Mutating a nanobody against a DUF503 protein

The target, a DUF503 domain-containing protein: MTIGFCLLELYLPESGSLKGKRSILEGLTKRVRNKFNISISELSDNDLWQKAVLGVAIVCNDSRHANQVLSKVVDLVQKDHRVHLVDYSLEMI

The starting nanobody: QVQLVESGGGLVQAGGSLRLSCAASRRGGKLLSAAWFRQAPGKEREFVAKIHFETDTETYGDSVKGRFTISRDNAEYLVYLQMDSLKPEDTAVYYCAALFREYRGGRRIYSYYWGQGTQVTVSS

A model of the two together, with the target as the first chain:
């Protein structure tokens, strides 16, 4: 059994409010959930409207599959022009 | 405190090409990503293209996909926009923007800078 975990640190330069930030992130996280069998949630503090941290997790029996899925999630996140990837990490547990 | 300077704008006939450049005038950190936006008179600013420097992931707006190419030169903090098959609706002021990671007192800070813009005019 493998747990894959991905942290995504994002910058949202076009966000002008916490409401705007939530709208961008809700759309993004919905798209990720719709395409992949994963758990995703914002882990960042609500006070920073131009920054976000997303956590993504997958449970499966193959660490190669987990890594491939999480890498595709990173790719999908990068395709959203309203977010900029600041840093990310992938970890197999 | 970092200024981005666009260049390469001008007048071109429909079907022609232009190459825009964006250079940082001062540097004090690591360039993480860069983007091009454009704004035509009376319209809202429109996303054109983005590049992430570590992964080389490129993203394009639907209206320019297949015609425009974003690229970069790491050694010179230069970002380019190659614009081919230009149309009159591509007429706009083009702005570059860039995300830098900087350190201040041992802390990471992230700063997003905008250029002043360069005019691109495509005549029919």
């Amino acid at each position: 059994m493998t747990i894959g975990f991905c942290l995504l640190e994002l910058y949202l330069p076009e966000s002008g409010s916490l409401k705007g930030k939530r709208s961008i992130l809700e759309g993004l996280t919905k798209r990720v959930r719709n395409k992949f069998n994963i758990s995703i949630s914002e882990l960042s503090d609500n006070d920073l409207w131009q920054k976000a941290v997303l956590g993504v997790a997958i449970v499966c029996n193959d660490s190669r599959h987990a890594n491939q899925v999480l890498s595709k999630v990173v790719d999908l996140v990068q395709k959203d022009h309203r977010v900029h990837l600041v840093d990310y990490s992938l970890e197999m547990i | 405190q970092v200024q981005l300077v666009e260049s390469g704008g001008g007048l071109v006939q429909a079907g022609g090409s232009l190459r825009l450049s964006c250079a940082a005038s001062r540097r004090g950190g690591k360039l993480l990503s860069a983007a091009w936006f454009r704004q035509a008179p009376g319209k809202e600013r429109e996303f054109v293209a983005k590049i992430h420097f570590e992964t080389d992931t490129e993203t394009y707006g639907d209206s320019v996909k297949g015609r425009f190419t974003i690229s970069r030169d790491n050694a010179e903090y230069l970002v380019y926009l190659q614009m081919d098959s230009l149309k009159p609706e591509d007429t706009a002021v083009y702005y570059c923007a860039a995300l830098f990671r900087e350190y201040r007192g041992g802390r990471r800070i992230y700063s997003y800078y905008w250029g002043q813009g360069t005019q691109v005019t495509v005549s029919s």

The site spans target strand residues E9, Y11, H84, L85, V86 and Y88, helix residues D75, Q78 and K79, and loop residues P13, E14, D80, H81 and V83. Numbering is sequential along each chain, not by an antibody scheme. All structures and binding effects here are computed, and none has been checked by experiment.

Every mutation is in the nanobody. Each mutant is built on and compared with the reference, the best design so far.

1. What does E54I do in CDR2? E54 has no steady contact with the target. Result: The mutant is less likely to bind, by the model, and has no reliable pose. The contacts do not explain why.

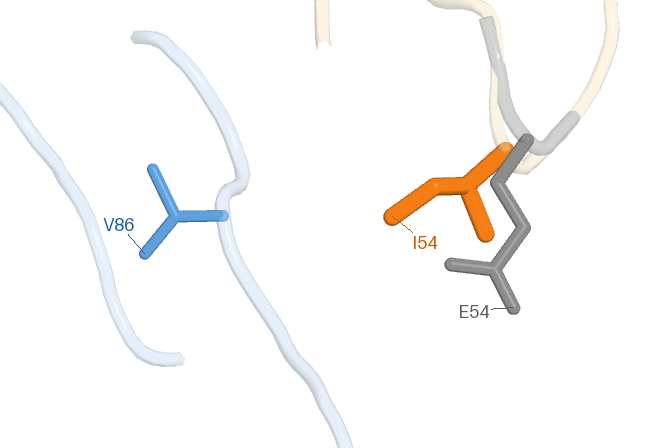
E54I near target V86, with the old side chain gray, the new one orange and target residues blue. Dashes in these pictures mark polar contacts in a single prediction; the discussion ignores those that don't recur across predictions.

2. What about L99T with Y112A in CDR3? Both original residues pack against target Y11 and H84, and Y112 also touches P13. Result: The pair is computed to be unfavorable, and its placement is uncertain. Lost hydrophobic surface is a plausible cause, though neither mutation can be singled out.

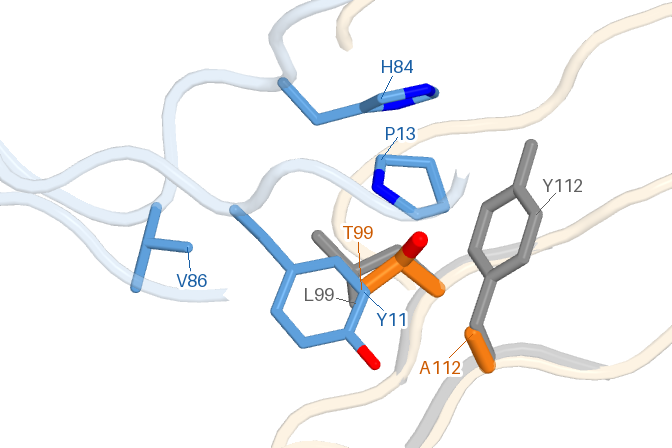
L99T and Y112A laid onto the reference pose, near target Y11, P13, H84 and V86.

3. How does Y112G fare alone? It removes the ring lying against target Y11, P13 and H84. Result: By the model, binding is less likely, and no convincing pose emerges. Glycine offers no side chain and loosens the backbone, either of which could matter.

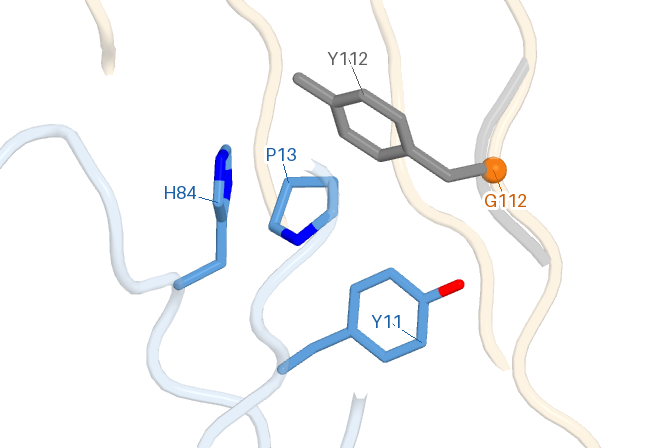
Y112G laid onto the reference pose, near target Y11, P13 and H84.

4. What happens with Y110R? This CDR3 tyrosine packs on target Y11, K51 and V86. Result: Arginine is computed to be unfavorable, with no dependable pose. A positive charge may sit poorly beside a lysine and a largely nonpolar patch.

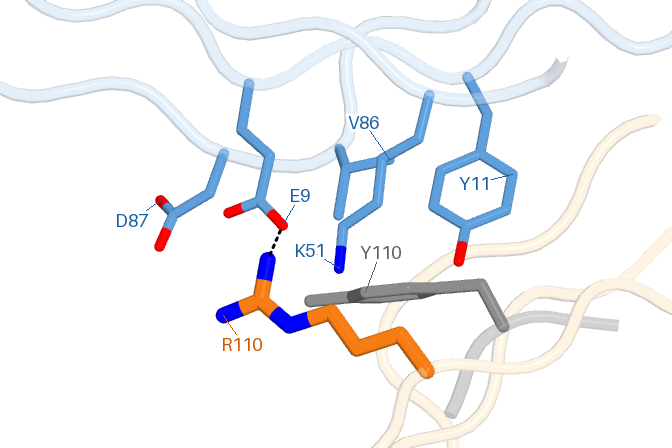
Y110R among target E9, Y11, K51, V86 and D87.

5. And Y110M? Methionine replaces the same ring against target Y11, K51 and V86. Result: This mutant is more likely to bind, by the model, and becomes the reference. M110 keeps Y11 and V86 but lets go of K51. A flexible, uncharged chain probably fits this patch more comfortably.

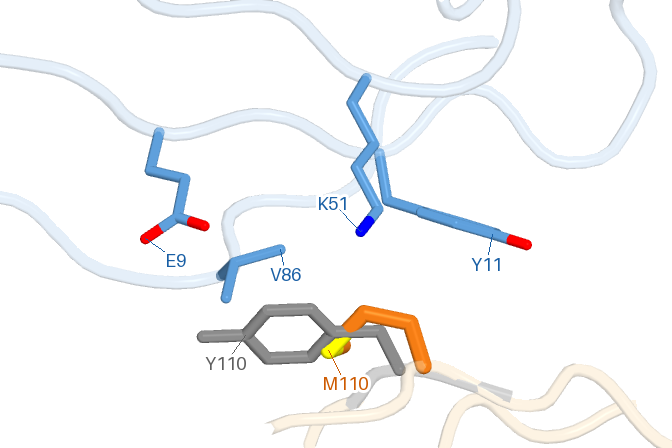
Y110M among target E9, Y11, K51 and V86.

6. What does T57Q change in CDR2? T57 packs against target Q78 and hydrogen-bonds to it. Result: Predicted binding is about the same, so the reference stays. Q57 keeps the packing without the hydrogen bond, suggesting that this bond is dispensable.

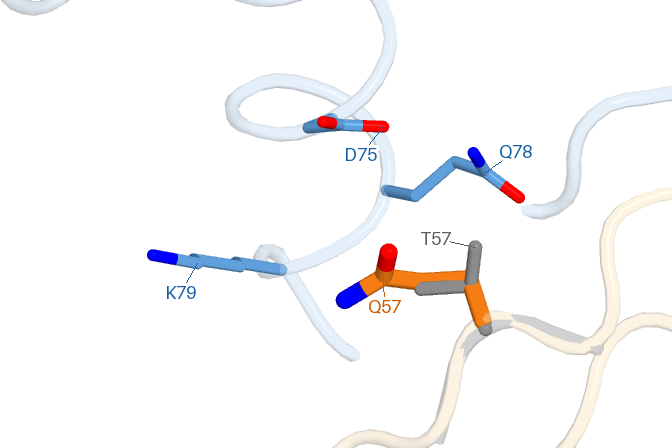
T57Q beside target D75, Q78 and K79.

7. How does T55R compare? T55, also in CDR2, donates or accepts a hydrogen bond with target Q78. Result: The model makes binding less likely. Yet R55 forms a salt bridge with target D75, hydrogen-bonds to Q78 and Y88, and packs on V74 and Q78. Nanobody T57 loses its packing on Q78, so the long arginine may gain contacts at the expense of the loop's fit.

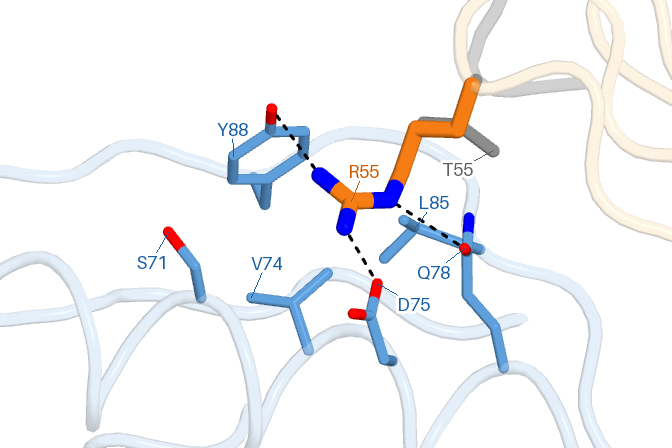
T55R among target S71, V74, D75, Q78, L85 and Y88.

8. What follows from K50T? This CDR2 lysine hydrogen-bonds to the backbone of target Q78, D80 and V83, and packs on H84. Result: The mutant is far less likely to bind, by the model, and finds no settled pose. Lysine's charged tip can serve several backbone carbonyls at once, and threonine is probably too short to reach them.

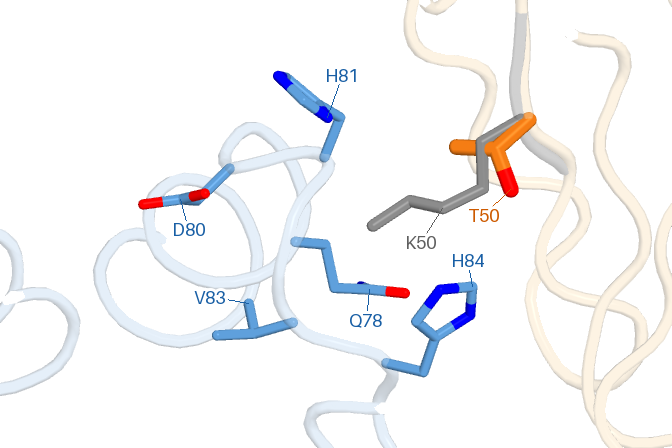
K50T laid onto the reference pose, near target Q78, D80, H81, V83 and H84.

9. What about T55A? It removes the hydroxyl that bonds to target Q78. Result: Alanine is computed to be strongly unfavorable, leaving the pose in doubt. The bond probably matters, although arginine's showing suggests that the side chain must also be the right size.

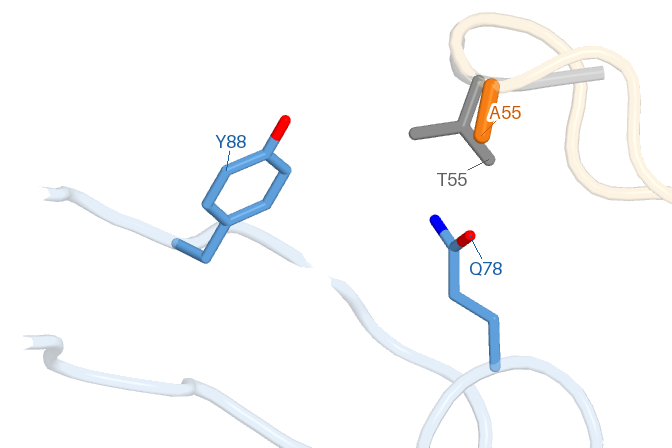
T55A near target Q78 and Y88.

10. How do T55L and Y112V fare together? T55 bonds to target Q78, while Y112 covers Y11, P13 and H84. Result: Binding becomes far less likely, by the model, with no trustworthy pose. Losing the hydroxyl, the ring or both could be responsible.

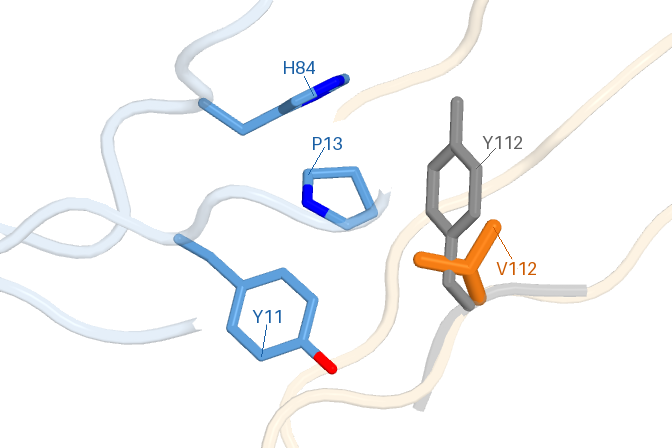
Y112V from the double mutant, laid onto the reference pose near target Y11, P13 and H84.

11. What does T57F do? An aromatic ring replaces the threonine that touches and bonds to target Q78. Result: The mutation is computed to be favorable and joins Y110M in the reference. F57 packs across target D75, Q78 and K79. These residues are polar at their tips, but their carbon stems likely give a flat ring something to lie on.

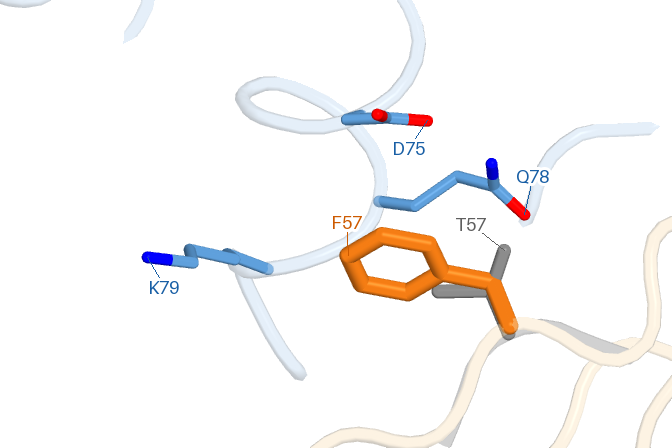
T57F beside target D75, Q78 and K79.

12. What happens with T59E in CDR2? T59 hydrogen-bonds to the backbone of target Q78 and packs on K79. Result: Glutamate is computed to be strongly unfavorable. It still touches K79, but forms no salt bridge and loses the backbone bond, plausibly because a carboxylate cannot donate to a carbonyl. Nanobody H52 and T55 gain packing on target Q78 and Y88 respectively, while S33 and K50 lose their contacts with target H84.

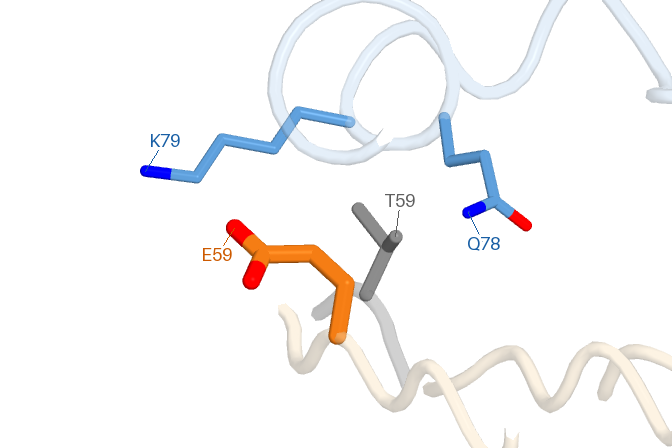
T59E beside target Q78 and K79.

13. What about L32I with H52Q? L32 in CDR1 packs on target V86, and H52 in CDR2 packs on L85 and bonds to its backbone. Result: The model finds this mutant more likely to bind, and both mutations are carried forward. I32 only grazes L85 and V86, while Q52 keeps the backbone bond and packs on Q78, H84 and L85. Nanobody S33 and T55 add packing on target H84 and Q78 respectively. The CDR2 loop may sit more snugly, but the credit belongs to the pair.

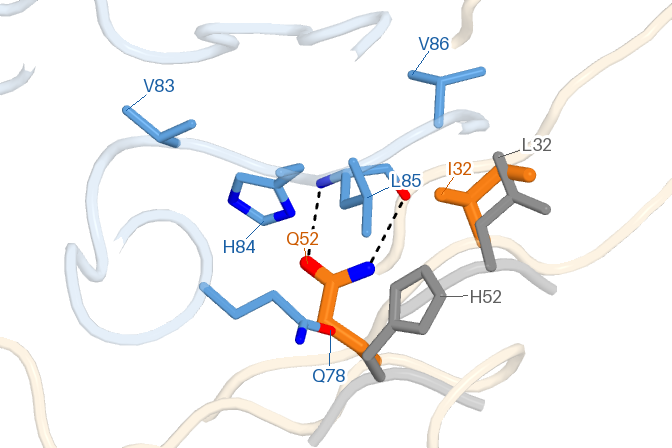
H52Q and L32I among target Q78, V83, H84, L85 and V86.

14. How does L99Y with Y112V compare? L99 packs on target Y11 and H84, and Y112 now rests on P13 and H84. Result: This combination is computed to be unfavorable. Y99 reaches Y11, P13 and H84, but V112 only brushes Y11 and P13. Nanobody I32 gains packing on target V86, while S33 loses packing on H84, framework F37 and R45 lose contact with target E14, and nanobody E54 nears the like-charged target D87. Together the mutations seem to shift the wider interface.

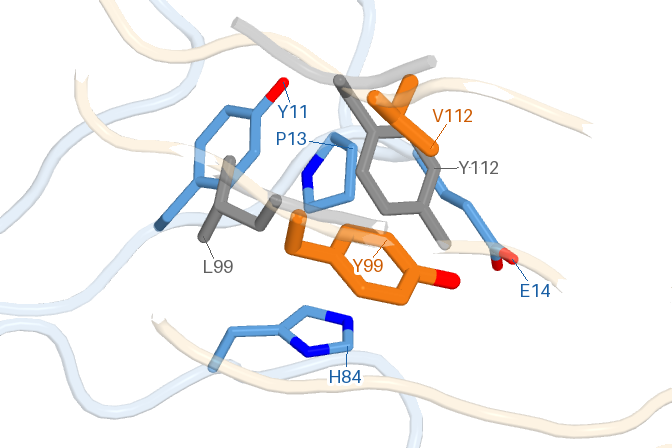
L99Y and Y112V near target Y11, P13, E14 and H84.

15. What do F57V and M110H do together? F57 spans target D75, Q78 and K79, and M110 touches Y11 and V86. Result: By the model, the mutant is less likely to bind. V57 keeps only Q78 and H110 only V86, so reduced packing at either position may be the cause. Contacts also shuffle elsewhere, including a new salt bridge from nanobody R108 to target D87 and lost packing of nanobody L99 on target H84.

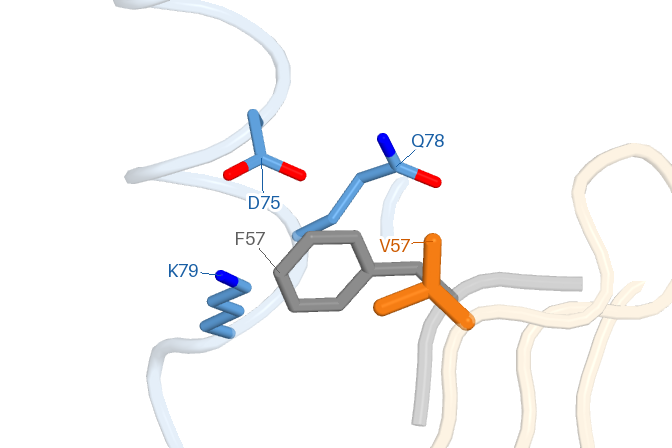
F57V from the double mutant, beside target D75, Q78 and K79.

16. And K50L? In this reference, K50 bonds to the backbone of target D80 and V83 and packs on H84. Result: Leucine is computed to be highly unfavorable, and the nanobody cannot be placed reliably. As with threonine, the likely problem is the loss of a long, charged hydrogen-bond donor.

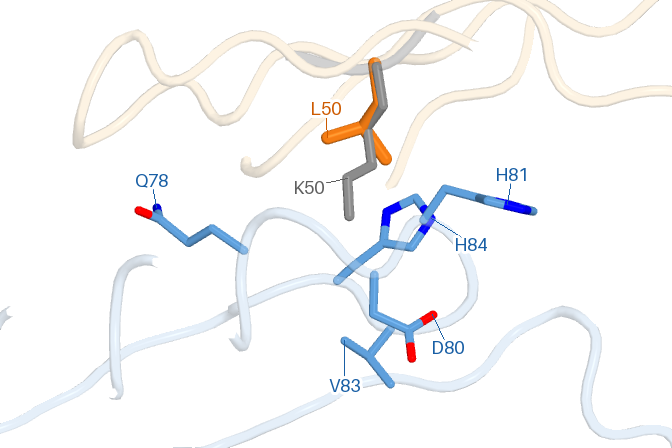
K50L near target Q78, D80, H81, V83 and H84.

17. What does F57L change? It replaces the ring over target D75, Q78 and K79 with a branched chain. Result: Binding is less likely, by the model. L57 touches the same residues, but nanobody T59 loses its bond to the target Q78 backbone. Shape seems to matter here as well as hydrophobicity.

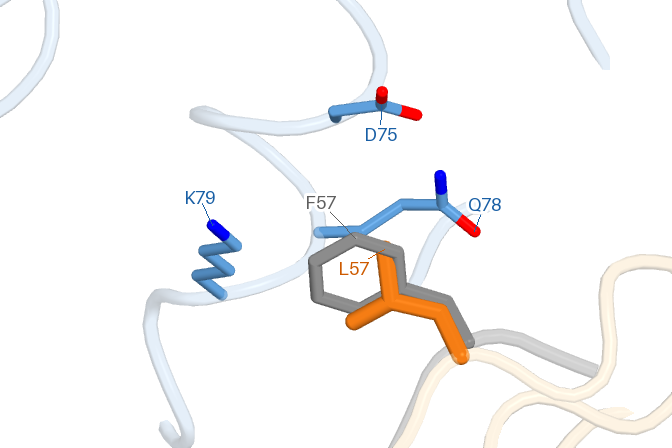
F57L beside target D75, Q78 and K79.

18. How does Q52L fare? Q52 packs on target Q78, H84 and L85 and bonds to the L85 backbone. Result: The model makes binding far less likely and offers no credible pose. Histidine and glutamine can both hydrogen-bond through their side chains, and leucine's inability to do so is the probable cause.

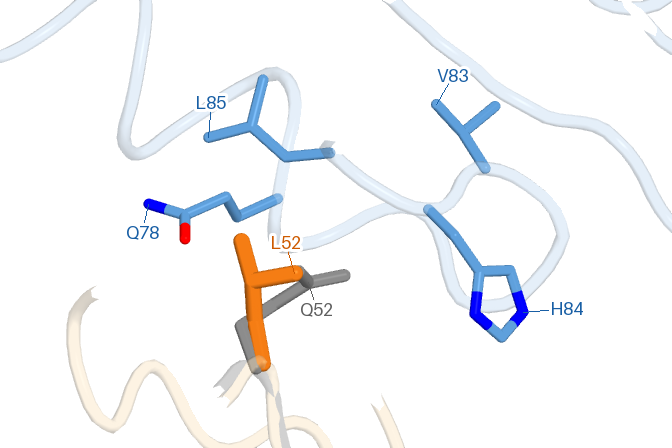
Q52L laid onto the reference pose, near target Q78, V83, H84 and L85.

The best design overall is mutant 13, carrying L32I, H52Q, T57F and Y110M. It is far more likely to bind than the starting nanobody, by the model, and its interface is predicted with confidence.

Its sequence: QVQLVESGGGLVQAGGSLRLSCAASRRGGKLISAAWFRQAPGKEREFVAKIQFETDFETYGDSVKGRFTISRDNAEYLVYLQMDSLKPEDTAVYYCAALFREYRGGRRIMSYYWGQGTQVTVSS

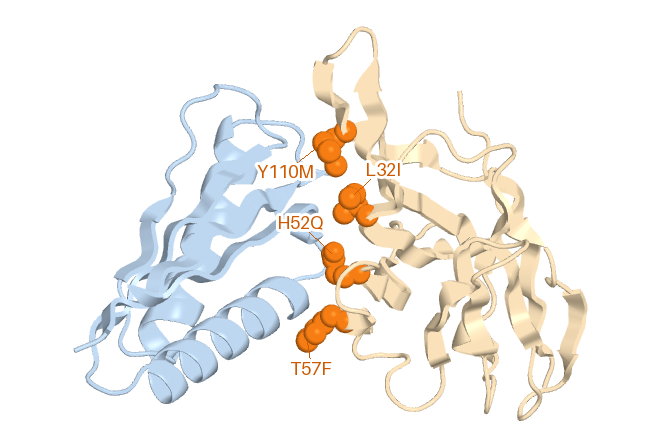
The final complex, with the target pale blue, the nanobody pale orange and the mutated side chains as orange spheres.

What does this target want? The predictions favor precise hydrogen bonds from CDR2: lysine at 50 for the backbone of target D80 and V83, a polar residue such as glutamine at 52 for the L85 backbone, and small hydroxyl-bearing threonines at 55 and 59 for Q78. Around these they favor packing, with phenylalanine at 57 across the target helix, methionine at 110 on target Y11 and V86, and tyrosine at 112 on P13 and H84. Nanobody L99 and S33 also meet target H84, F37 and R45 meet E14, F47 meets H81, and R108 pairs with E9, though none of these is tested alone.

The predictions argue against nonpolar replacements at nanobody positions 50, 52, 54 and 55, arginine at 55 or 110, glutamate at 59, and giving up the rings at 57 and 112.